A nanobody against a tRNA synthetase RNA-binding protein, mutation by mutation

Target, a tRNA synthetase RNA-binding protein or one domain of it: MTRRESSRATGQPPSQGSGAEETVEIREGTIRLGQLLKLASLVEDGVEAAELIRHGLVKVNGEIEERRGRQLGVGDSVEVNGQRVRLVPQS

Starting nanobody: QLQLVESGGGLVQAGGSLRLSCTASGSAYGMGWFRQGPGKEREFVAYIFISRGRQYYADSVKGRFTISRDNAKNTLYLQMNSLKSEDTAVYYCAALPDESDPGDYVWGKGTRVTVSS

Computed backbone of the complex, before any changes:
């Protein structure tokens, strides 16, 4: 083995690239929108999540979402203040 | 009892700039600016979370308005640049006191901003 592959270990920060969509790994099943915002480091806590949602600053799959408890799964996209992430499976 | 005192409103020509101030009498979890234009409902403008300083803007003002805070003076600012006639409104300072439920704001009296063409 003469070449070194880049690490793709679980838990790395979302990758960033020109035009590339950021991703967040989630476990099987669903996650509530407020929990996702915290997991993706888009908010610090539940109060911040609630304030962003009530001010129409959060979109799910391109549409404003007003429910903090909205269930999300793999394939869903979340956008906050112009910053977008897509939910993907853990590897 | 948290109290908010706004200032800095006035008449300004389109393309001009204005800086609003809001001094708080105590601590808050977050502070922000809202506005109500003629015949419109009150709308969100910008917000800052005090502990980490995270800032958020309505799409209509992004890139033109900057929210900031002077911790020593307990004062919130809104720098408004490249003003447009649609920015004409009464601007309200709002604060979410520590340990409050989301949306339970204390409100200032408002300061009027008029943008003429």

The site centred on a target helix carrying V47, E48, A50, E51, L52, R54 and H55, flanked by the loop residues E44, D45, L57 and N81. It offered acidic side chains interspersed with hydrophobic patches. The nanobody met it with all three complementarity-determining regions (CDRs), while its framework residues F34 and F44 rested against target H55.

All structures and effects on binding here were computed, not measured. Numbering runs sequentially along each chain and follows no antibody scheme. Each step was made on the parent sequence, meaning the best design up to that point.

1. Predicted binding remained comparable after Q to T at position 55. This residue lay toward the end of CDR2, where the glutamine had only grazed target N81. The threonine variant made a hydrogen bond to N81, but through its backbone, which need not depend on a particular side chain. The mutation was not carried forward.

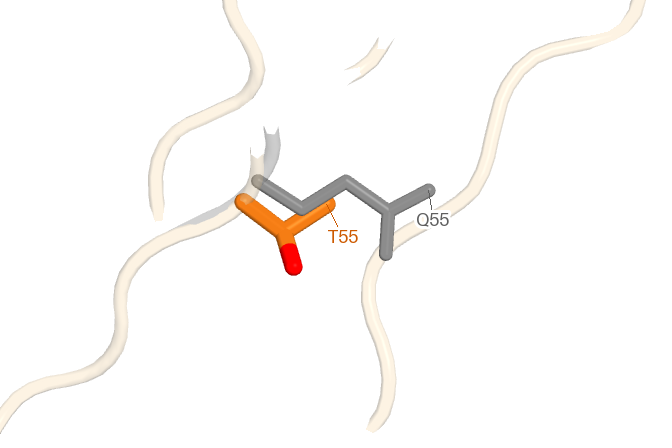
Q to T at binder position 55, with no target residue near enough to draw; close-ups show the old side chain in gray, the new one in orange and target residues in blue. The close-ups each come from a single predicted structure, whose polar contacts are dashed; only those that persist from model to model count as bonds in the text.

2. Applied to this binder, R to S at position 52 was predicted to be neutral. The CDR2 arginine had lain against target E44 and formed a salt bridge with it, and serine kept the contact without the charge. That ion pair was apparently dispensable, as salt bridges exposed to water often are. The parent sequence stayed as it was.

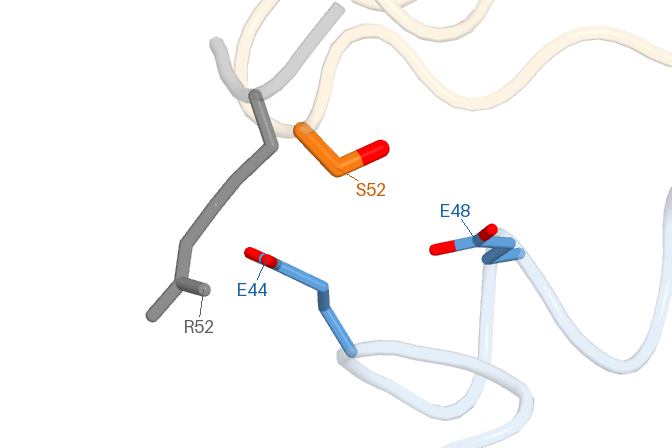
R to S at binder position 52, beside target E44 and E48.

3. It would seem that R to Y at position 54 left predicted affinity lower. This CDR2 arginine had formed salt bridges with target E44 and E48 and a hydrogen bond to the backbone of target S41. The variant could not be placed reliably, but a bulky, uncharged ring was plausibly a poor partner for two carboxylates. Arginine was retained.

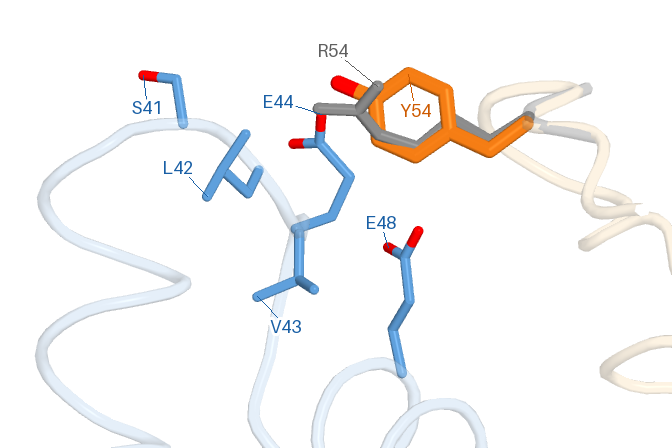
R to Y at binder position 54, laid onto the parent's pose, with target S41, E44 and E48.

4. The variant with Y to K at position 29 was expected to bind as well as the parent sequence. In CDR1, the tyrosine had hydrogen-bonded to target D45 and leaned on target V47. Lysine only brushed V47 and found no salt bridge with D45, so the contacts did not explain why the exchange cost so little. It was not adopted.

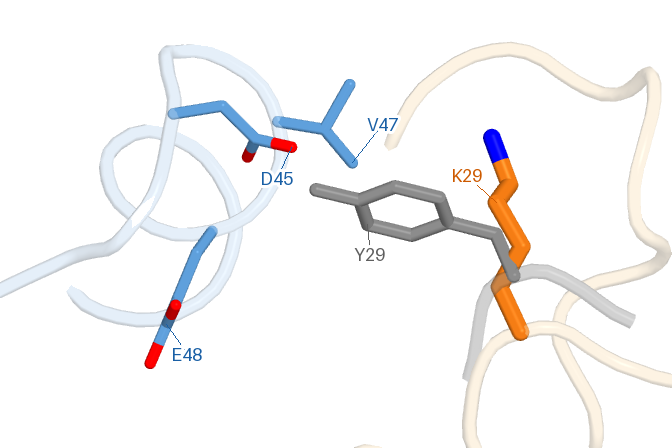
Y to K at binder position 29, near target D45, V47 and E48.

5. Modelled binding deteriorated after R to L at position 54. Leucine could offer neither the arginine's charge to target E44 and E48 nor its hydrogen bond to target S41, and no dependable binding mode emerged. Together with the tyrosine result, this suggested that a largely hydrophobic side chain was ill suited to this acidic corner. The parent sequence was unchanged.

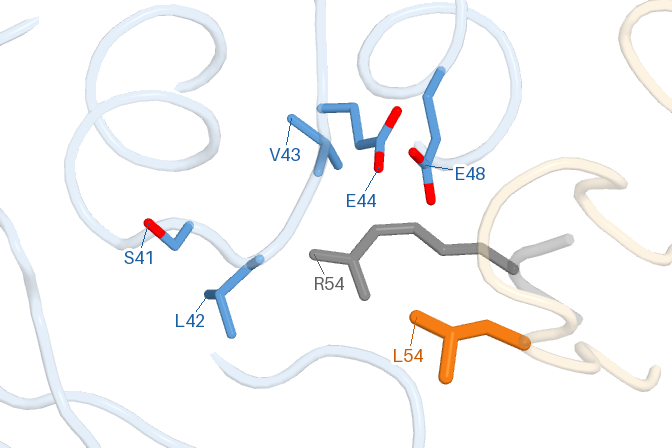
R to L at binder position 54, with target S41 through E44 and E48.

6. S to A at position 100 was predicted to be beneficial for binding. Neither residue made a lasting contact with the target from this CDR3 position, so the interface gave no direct explanation. Removing the hydroxyl may have changed the conformational preferences of the loop that presented binder P102 and G103 to the helix. The A100 variant became the parent sequence.

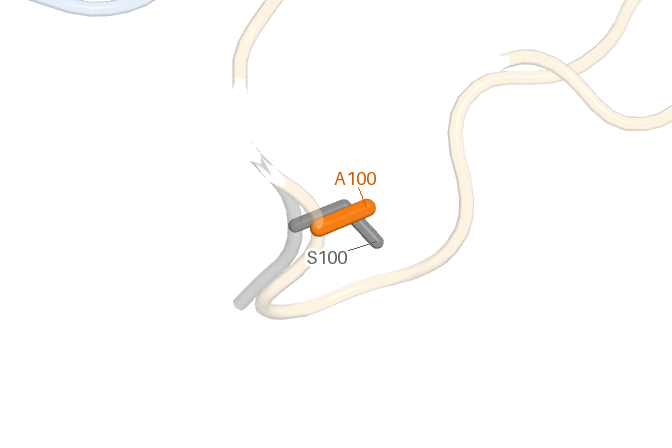
S to A at binder position 100, with no target residue within drawing distance.

7. Y to W at position 56, together with G to A at position 103, appeared to leave computed affinity far lower. Binder Y56 had hydrogen-bonded to target E48 while its ring nestled among target E48, L52, L57 and N81. The backbone of binder G103 had bonded to target E51. The variant had no trustworthy pose. Tryptophan is larger and lacks the hydroxyl, and alanine adds a methyl where the main chain approached the target, so either could have been responsible. Neither was kept.

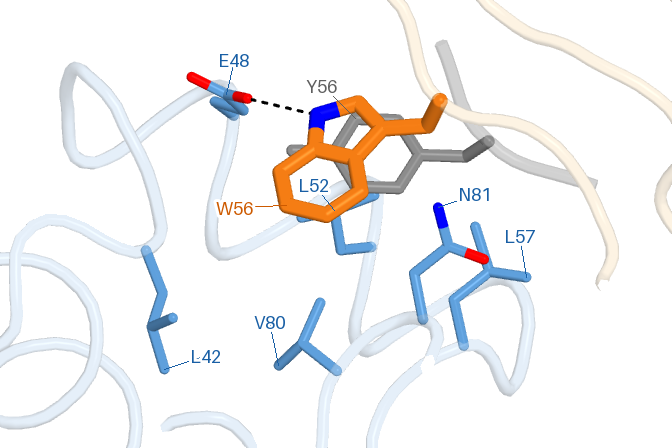
Y to W at binder position 56, among target E48, L52, L57 and N81.

8. The variant with G to T at position 103 was expected to bind less tightly than the parent sequence. Its placement was too uncertain to say what became of the backbone hydrogen bond to target E51. Glycine permits close approaches and backbone angles that a branched residue resists, and either property could have mattered in this part of CDR3. Glycine stayed.

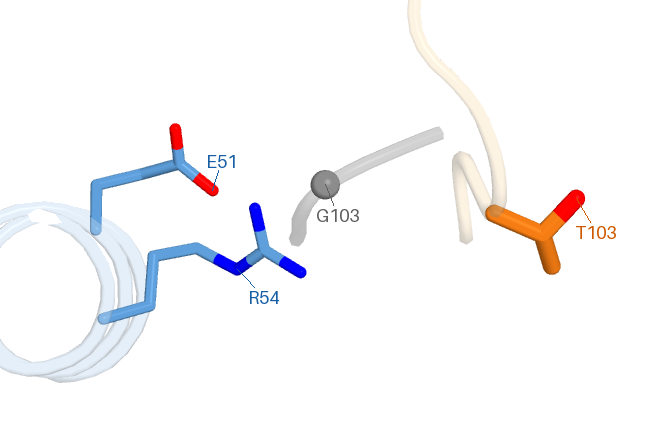
G to T at binder position 103, laid onto the parent's pose, with target E51 and R54.

9. Predicted binding deteriorated after Y to W at position 29 combined with Y to L at position 56. The nanobody took up a different pose. Where binder Y29 had met target D45 and V47, the tryptophan lay against target E51, R54 and H55, farther along the helix. Leucine at 56 lost the hydrogen bond to target E48 and only skimmed target L52 and N81. With two mutations and a shifted pose, the loss could not be assigned to either, and both were dropped.

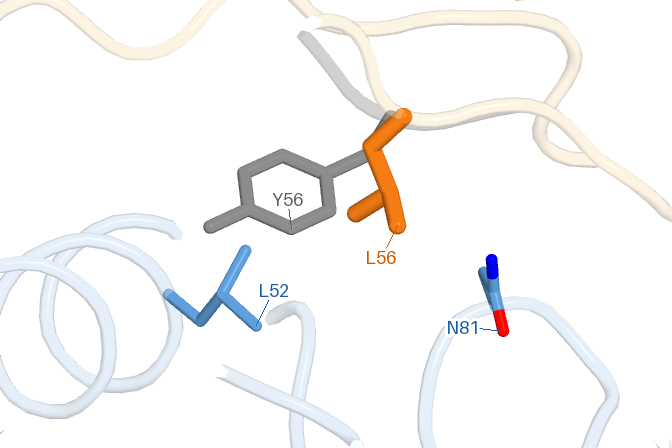
Y to L at binder position 56, with the parent laid onto the new pose beside target L52 and N81.

10. Applied to this binder, R to N at position 54 was predicted to be neutral. In the current parent sequence, the arginine rested on target E44 and formed a salt bridge with target E48. Asparagine replaced these with a hydrogen bond to E48. Set beside tyrosine and leucine, this suggested that the position needed a polar group well placed for the carboxylate, with a full charge optional. Arginine remained.

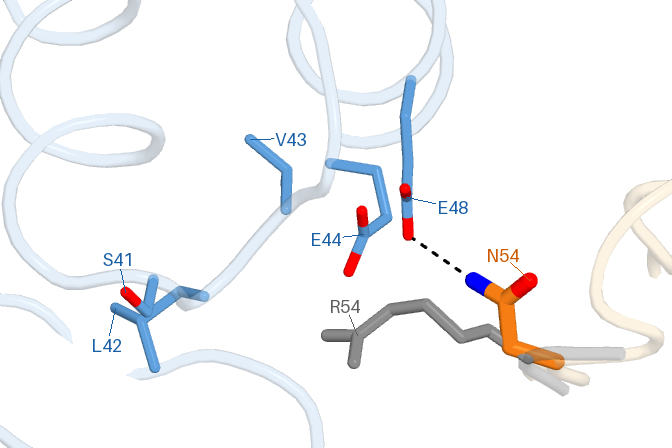
R to N at binder position 54, with target S41, E44 and E48.

11. It would seem that Y to K at position 47, along with Y to V at position 56, left predicted affinity much lower. Binder Y47, at the base of CDR2, had made only glancing contact with target E51. Binder Y56 had reached both target E48 and the patch formed by target L52 and L57, a span that a short, nonpolar valine was unlikely to cover. No reliable pose was obtained, however, and the lysine may also have contributed. The pair was discarded.

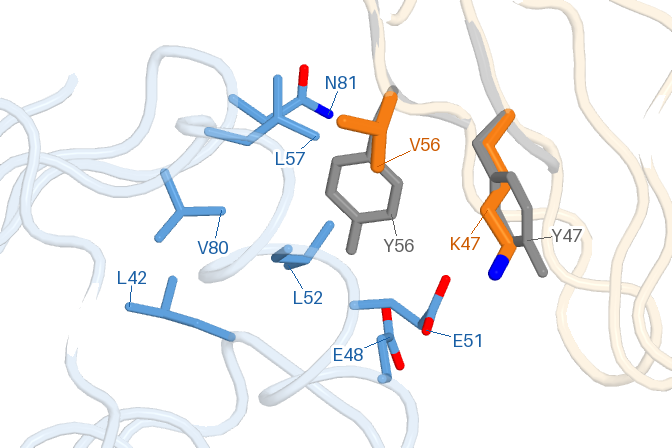
Y to K at binder position 47 and Y to V at position 56, laid onto the parent's pose, with target E48, E51, L52 and L57.

12. The variant with Y to S at position 29 was expected to bind more weakly than the parent sequence. Serine kept neither the hydrogen bond to target D45 nor the contact with target V47. Elsewhere, a backbone hydrogen bond that binder Q55 made to target N81 in this parent also disappeared. Since lysine had been tolerated without bonding to D45, side-chain size may have mattered more than that bond. Tyrosine was retained.

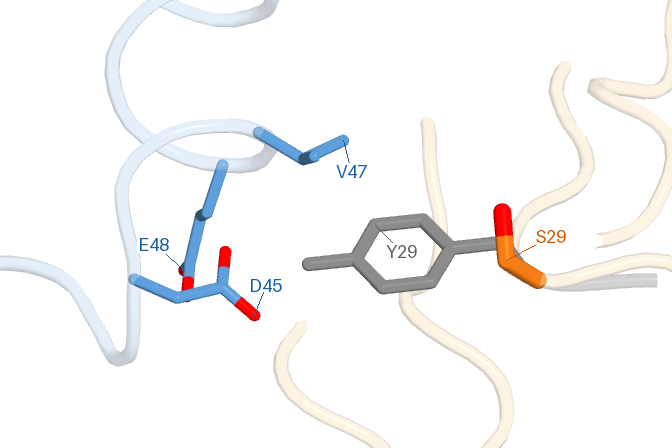
Y to S at binder position 29, near target D45, V47 and E48.

13. Computed binding deteriorated after P to Y at position 102. The CDR3 proline had sat against target A50, a compact ring on a small hydrophobic surface. The variant gave no convincing pose. Tyrosine may have been too large for that spot, or the loop may have missed the rigidity of proline. The parent sequence stood.

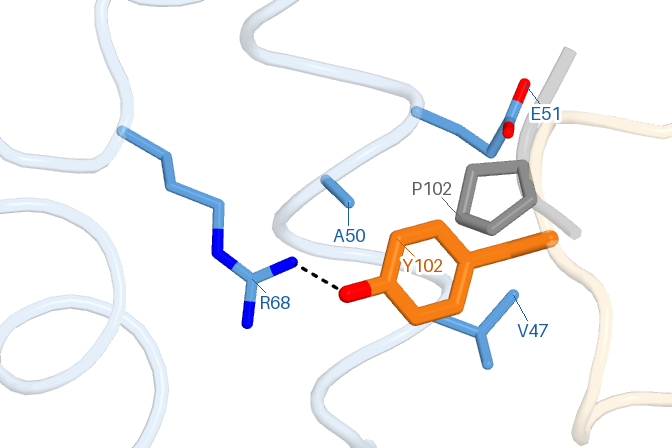
P to Y at binder position 102, with target V47, A50, E51 and R68.

14. G to A at position 30, together with Q to T at position 55, was predicted to be strongly beneficial. Position 30, in CDR1, made no persistent target contact before or after, and position 55 kept its backbone hydrogen bond to target N81. The visible gain was elsewhere, as binder Y47 now pressed against target E51 and hydrogen-bonded to it. Alanine restricts a backbone more than glycine, and threonine favors extended strands, so the pair may have steadied the binding surface. Threonine alone had been neutral in the starting design, but alanine was never tried alone, so the credit went to the pair. Both entered the parent sequence.

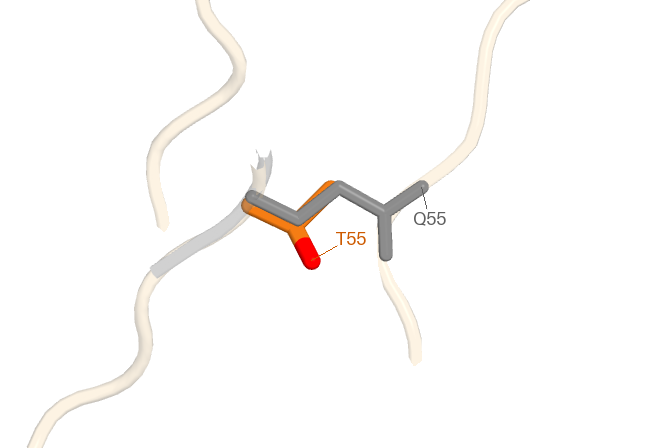
Q to T at binder position 55, with no target residue close enough to appear.

15. G to Y at position 103, with Y to D at position 105, appeared to leave modelled affinity far lower. In CDR3, binder Y105 had lain against target E51 and H55 and hydrogen-bonded to both. Aspartate gained a salt bridge to target R54 but put a negative charge near E51. The new tyrosine at 103 also touched target R54, in place of the backbone bond to E51. Binder F44, T55 and P102 lost their respective contacts with target H55, N81 and A50. Charge repulsion and added bulk could both have contributed, and neither mutation was kept.

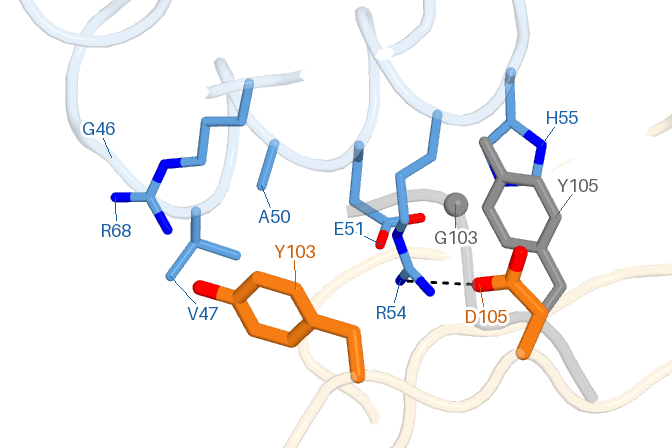
G to Y at binder position 103 and Y to D at position 105, with the parent laid onto the new pose beside target A50, E51, R54 and H55.

16. The variant with R to Q at position 52 and Y to H at position 56 was expected to bind less tightly than the parent sequence. Glutamine still touched target E44, without the salt bridge. Histidine still lay against target L52, L57 and N81, without the hydrogen bond to target E48. Because serine had been tolerated at 52, the missing tyrosine hydroxyl was the likelier cause, although no variant isolated it. The parent sequence was retained.

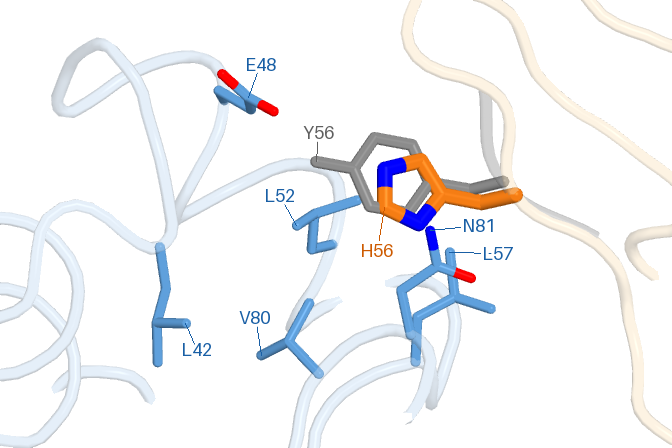
Y to H at binder position 56, among target E48, L52, L57 and N81.

The best design came from step 14 and carried G to A at position 30, Q to T at position 55 and S to A at position 100. It was predicted to bind far better than the start, with moderate confidence in the modelled interface.

Final nanobody: QLQLVESGGGLVQAGGSLRLSCTASGSAYAMGWFRQGPGKEREFVAYIFISRGRTYYADSVKGRFTISRDNAKNTLYLQMNSLKSEDTAVYYCAALPDEADPGDYVWGKGTRVTVSS

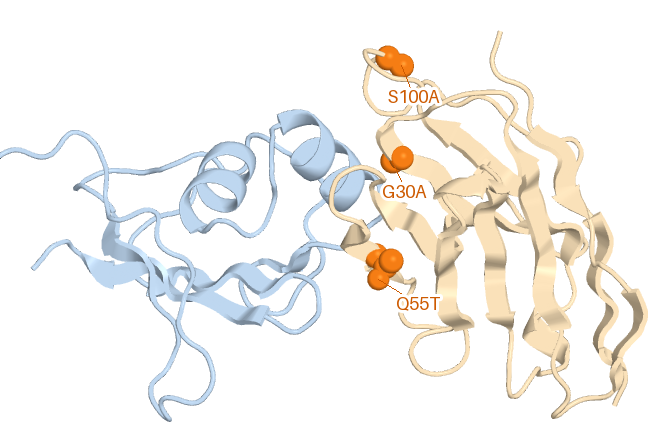
The whole final complex, with the target in pale blue, the binder in pale orange and the side chains that differ from the start as orange spheres.

Against this target, the predictions favor a binder that covers the hydrophobic patches with aromatic rings while offering hydrogen bonds to the glutamates between them. Tyrosine does both jobs: binder Y56 at target E48, L52 and L57, binder Y105 at target E51 and H55, and binder Y47 at target E51. Every variant replacing one of these scored worse, though always alongside another mutation. Binder F34, F44, F49 and L96 supplied the surrounding nonpolar contacts and were never varied.

Elsewhere on the binder, the predictions favor a polar donor such as arginine or asparagine at 54, a long side chain such as tyrosine or lysine at 29, and proline and glycine at 102 and 103. The charge at 52 appears optional. They also favor alanine at 100 and the pairing of A30 with T55, whose benefits were probably indirect. They argue against leucine or tyrosine at 54, serine at 29, added bulk at 102 or 103 and, less certainly, an acidic side chain beside target E51.